Mutating a minibinder against a DUF4365 domain-containing protein

The target, a DUF4365 domain-containing protein from Actinomycetes: MTKSAGEHWVCSVLASAGWGAALTRDGLERTDILAVRADGTRRMIEVQVKAASPMPRPNWRCGTKTQLPSLSDREWFVFVALDPTPGQAPTSYVVPRDHVWAAAWMEHQAWLTEPGVPPGKRNTGFDQARVYAPTWEGYRDAWDLLEQPTSQCPVRLPQAWRAWVDDPRVGLPPGHPWGDGLPDWQAVEGP

The starting 65-residue minibinder: MLSEDKELIEKEVEEYFEFIKKNNNAEFKAEVEDELAHELAYKLGGTYDKKTLKKLIDEAKKERE

The structures and binding effects described here were all computed, and none was measured.

The site included a target loop spanning S53 to R57, nearby P84, a patch formed by H108, W111 and Y132, and a loop around K121. The binder's first helix laid F19 against target P54, M55, P56 and P84. From its second helix, E39 hydrogen-bonded to target N59 and Y132, while Y42 lay against target H108 and W111. Each mutant was built on the incumbent, the best design up to that point, and compared with it.

The first mutant combined F28->I and E39->D, both in the second helix, and was predicted to be a weaker binder. F28 had made no steady contact, and I28 only grazed target P84. The shorter D39 kept the hydrogen bond to target Y132 but no longer reached N59 or R130. Either mutation could have been responsible, and neither was kept.

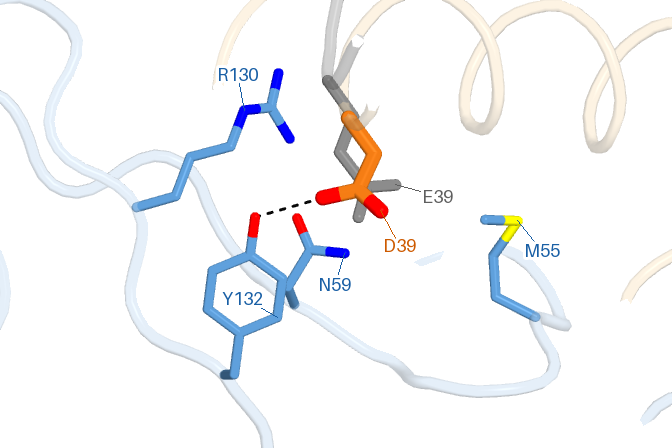
E39->D with target M55, N59, R130 and Y132, showing the old side chain in gray, the new in orange and target residues in blue. Throughout, dashed lines are the polar contacts of just the one model drawn; the text counts only contacts that most of the models share.

With H38->K in the second helix and T47->Q in the following loop, predicted affinity was higher. H38 had rested on target R61, whereas K38 just brushed R130. T47 had hardly touched target K121, but Q47 packed against it and hydrogen-bonded to the backbone of G120 and K121. Glutamine's longer reach plausibly helped, although the two mutations were not separated. This mutant became the incumbent.

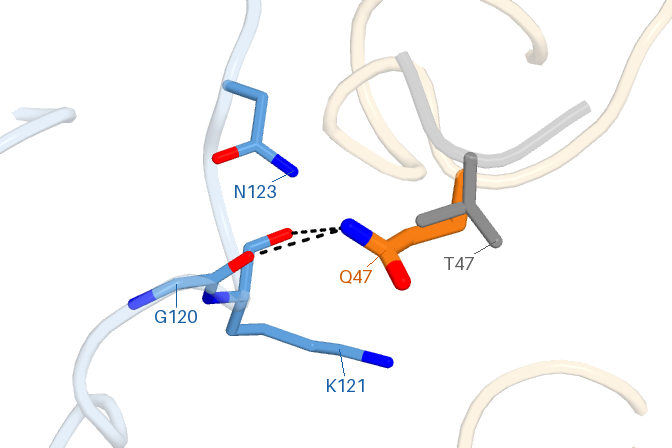
T47->Q with target G120, K121 and N123.

K43->R, late in the second helix, was predicted to be beneficial and was carried forward. Both side chains placed a positive charge near target R57, and arginine gave up lysine's packing on target Y132. These contacts did not explain the gain.

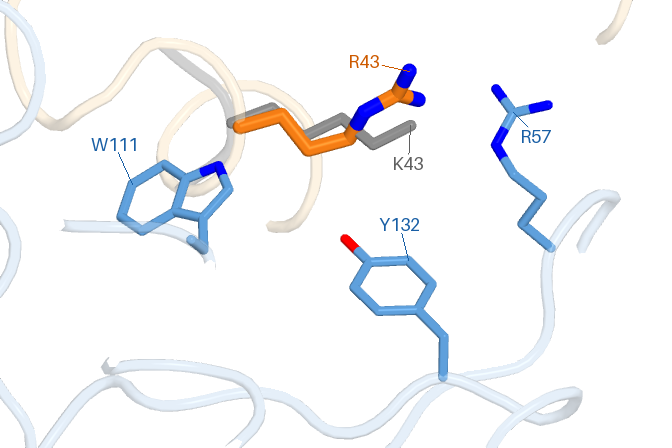
K43->R with target R57, W111 and Y132.

Pairing Y16->F in the first helix with D34->L in the second lowered predicted affinity. Neither original residue had a steady target contact, nor did L34, and F16 merely skimmed target P56. Elsewhere, binder K22 and F28 came away from target P84, and N23 lost its hydrogen bond there while N25 gained one. That rearrangement may have been costly, and the incumbent stayed.

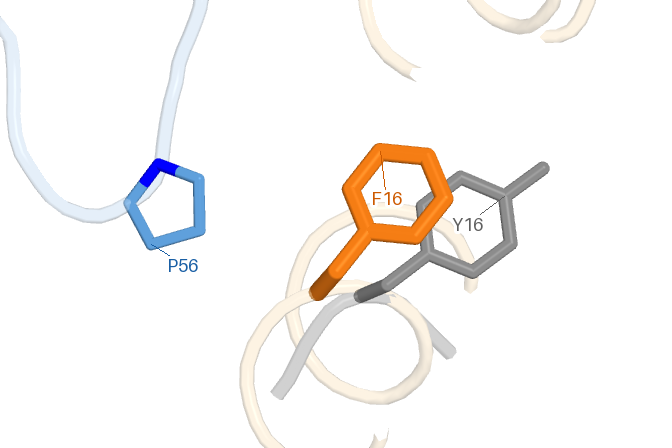
Y16->F with target P56.

V32->M and K38->R, both in the second helix, were together predicted to be neutral. Methionine packed on target S53 and P54, where valine had only grazed P54 and P56, but R38 brought its charge close to the likewise positive target R130. A gain and a penalty may have cancelled, or neither mattered much. Both were dropped.

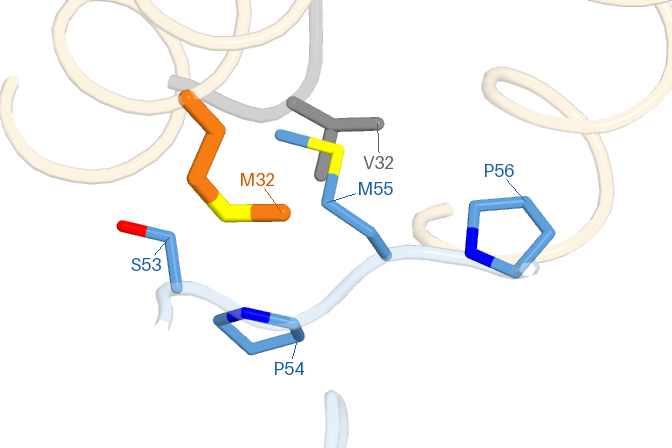
V32->M with target S53, P54, M55 and P56.

F28->D, early in the second helix, was predicted to be deleterious and was discarded. In the incumbent, the phenylalanine ring lay against target P54 and P84, while aspartate made no steady contact. Proline rings offer nonpolar surface, which a short, charged side chain probably could not cover.

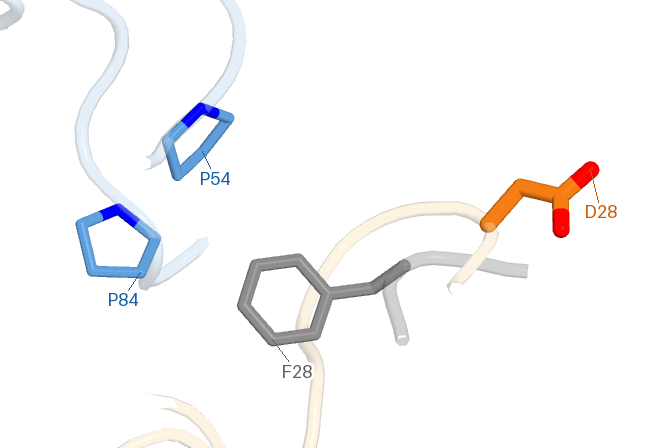
F28->D with target P54 and P84.

E39->D returned alongside L53->V in the third helix, and this mutant was expected to be a stronger binder. Like glutamate, D39 packed on and hydrogen-bonded to target Y132, but it also met M55. Binder Y42 and R43 settled against Y132 too, suggesting a closer fit. Neither leucine nor valine at binder position 53 had steady target contact, though an indirect effect remained possible. Both mutations entered the incumbent. The contrast with the first mutant could reflect the absence of F28->I, the presence of L53->V or the intervening changes.

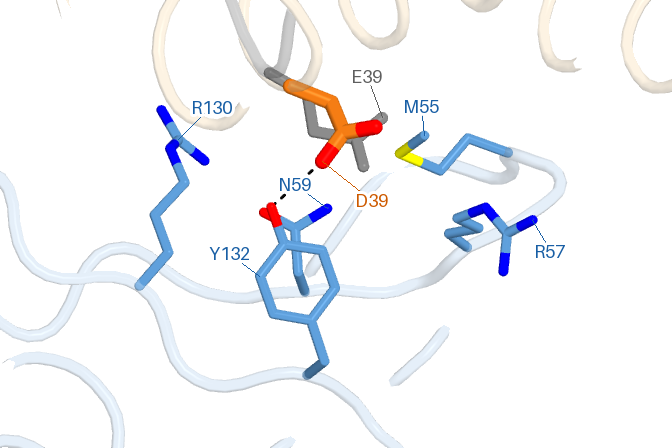
E39->D with target M55, R57, N59, R130 and Y132.

Predicted affinity fell with V32->L in the middle of the second helix. Both residues packed on target M55, but binder E35 lost its packing on target S53, and the K22 contact and N23 hydrogen bond at target P84 disappeared. Leucine's shape may have fitted less well than valine or flexible methionine. Valine stayed.

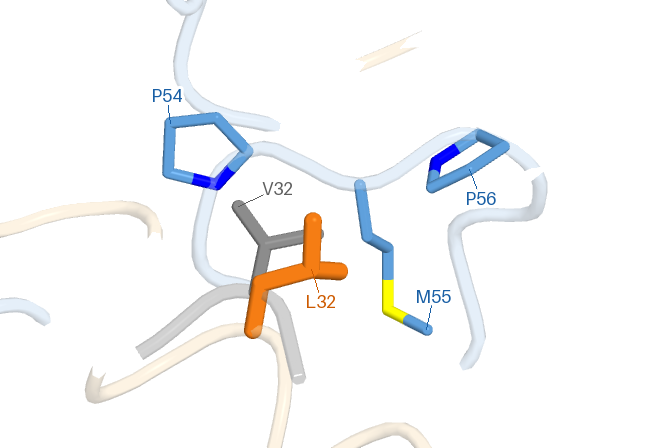
V32->L with target P54, M55 and P56.

F28->A, in the same helix, also gave a predicted weaker binder and was not retained. Alanine reached neither target P54 nor P84, and new packing by binder V32 and L36 apparently did not compensate. Since alanine carries no charge, losing the ring seemed the likely common cost of this mutation and F28->D.

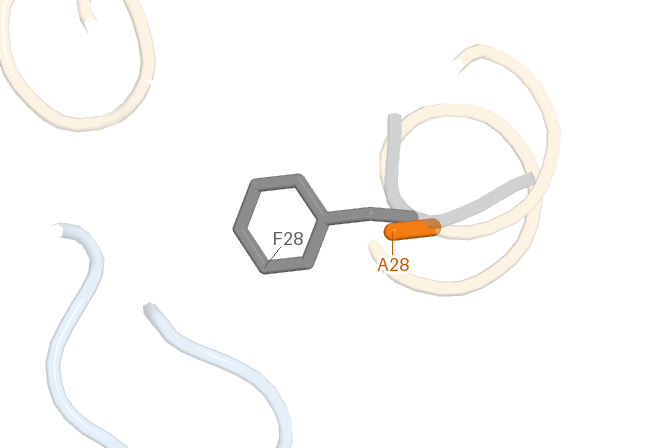
F28->A, with the old binder laid onto the new pose and no target residue close enough to draw.

Combining S3->Q near the start of the first helix with V32->L was predicted to be deleterious. Position 3 had no steady target contact either way, and L32 only brushed target P54 and M55 where valine had packed on M55. The same neighbouring contacts vanished as with V32->L alone, so leucine was the likelier cause. The incumbent stood.

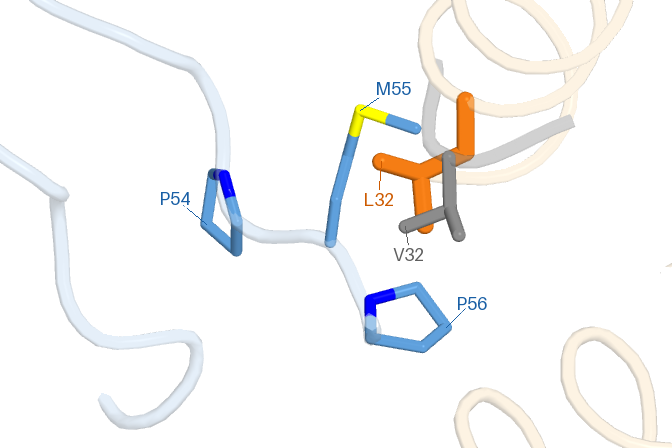
V32->L with target P54, M55 and P56.

E65->Q, at the binder's C-terminus, left predicted affinity about the same and was not adopted. Neither residue engaged the target, which was consistent with this charge mattering little.

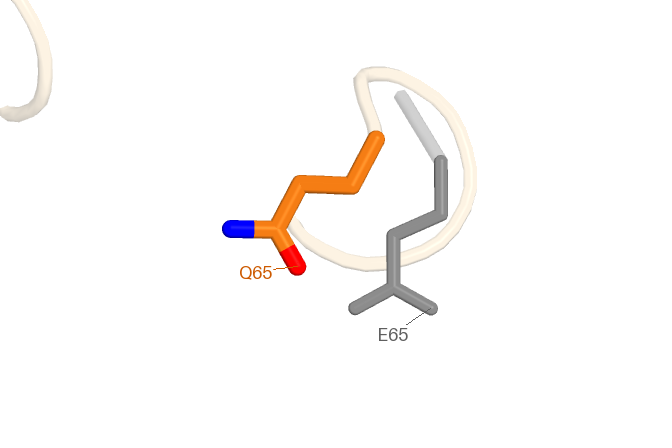
E65->Q, with no target residue close enough to draw.

For D39->L in the second helix, predicted affinity was far lower. Leucine still packed on target Y132 but lost the hydrogen bond to it and the contact with M55. Glutamate and aspartate had both supplied that bond, so an acceptor here appeared important, and nonpolar packing was a poor substitute. Aspartate was retained.

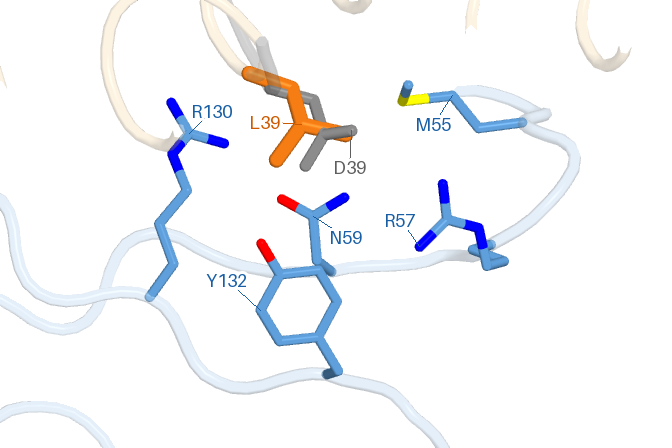
D39->L with target M55, R57, N59, R130 and Y132.

Y16->F in the first helix, this time with N25->L in the adjoining loop, was predicted to be neutral. Position 16 grazed target P56 with either ring. L25 added packing on target P84 that asparagine had lacked, but binder K22 and the N23 hydrogen bond let go of that proline, and F28 left target P54. The mutant seemed to trade contacts evenly and was set aside.

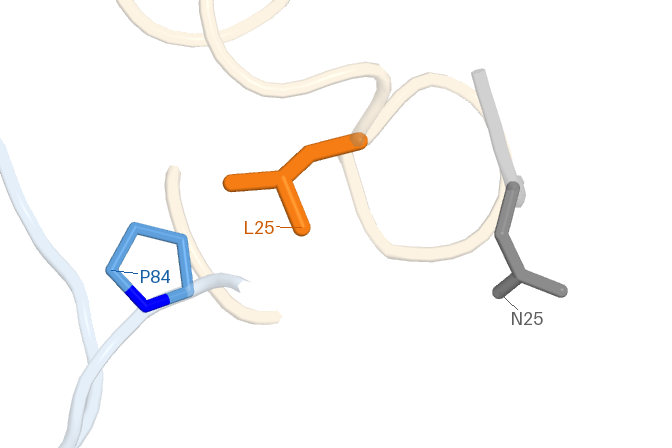
N25->L with target P84, the old binder laid onto the new pose.

R43->Q, late in the second helix, made no appreciable difference to predicted affinity, so arginine remained. Glutamine removed the like charge near target R57 but only lightly touched R57, W111 and Y132, giving up arginine's packing on Y132. Relief of repulsion may have balanced the lost packing.

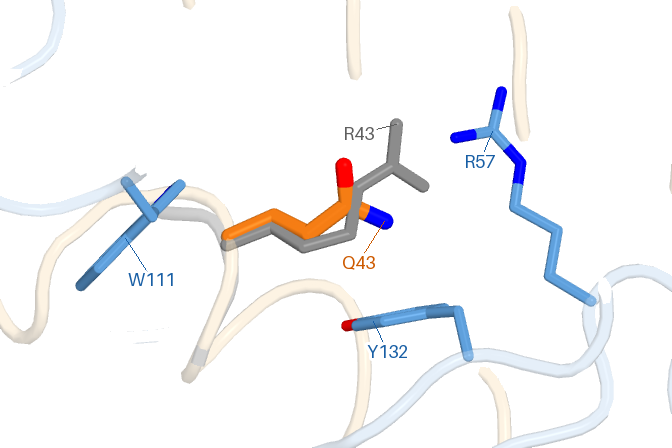
R43->Q with target R57, W111 and Y132.

E31->H in the second helix was predicted to be neutral and was not taken up. Histidine packed on and hydrogen-bonded to target S53 just as glutamate had, suggesting that a negative charge was unnecessary there.

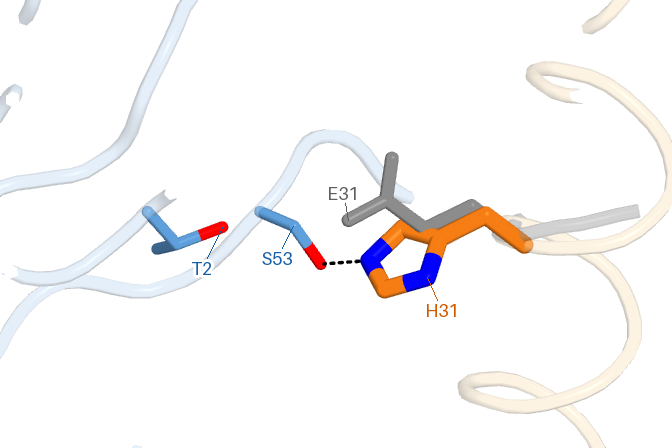
E31->H with target T2 and S53.

The best design carried H38->K, E39->D, K43->R, T47->Q and L53->V. It had a confidently modelled interface and was expected to be a far stronger binder than the start.

Its sequence: MLSEDKELIEKEVEEYFEFIKKNNNAEFKAEVEDELAKDLAYRLGGQYDKKTVKKLIDEAKKERE

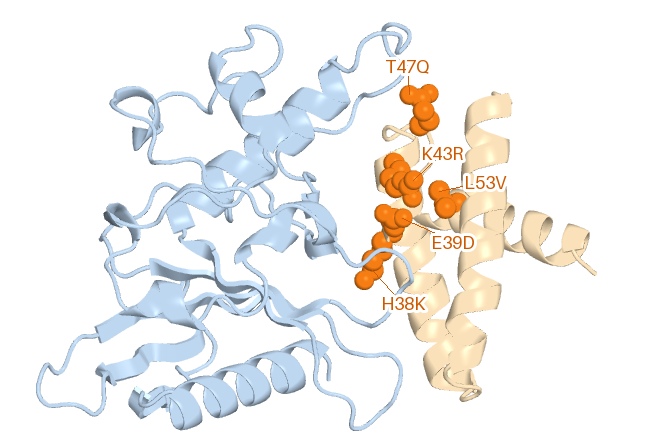
The final complex, with the target in pale blue, the binder in pale orange and side chains differing from the start as orange spheres.

The predictions favored a hydrogen-bond acceptor at binder position 39 facing target Y132, aspartate in the best design, and a large nonpolar ring at 28 over target P54 and P84. Valine suited position 32 against target M55. Glutamine at 47, bonding to the target's G120 and K121 backbone, was favored in company with K38. Position 43 preferred arginine to lysine and later tolerated glutamine, while 31 accepted either polar partner tried for target S53.

Binder F19 on the target's prolines, Y42 against target H108 and W111, and salt bridges from binder D5 to target K121 and from E12 and E15 to target R57 also carried the modelled interface, though none was mutated. The predictions argued against small or charged replacements for F28, leucine at 32 and, most strongly, leucine at 39.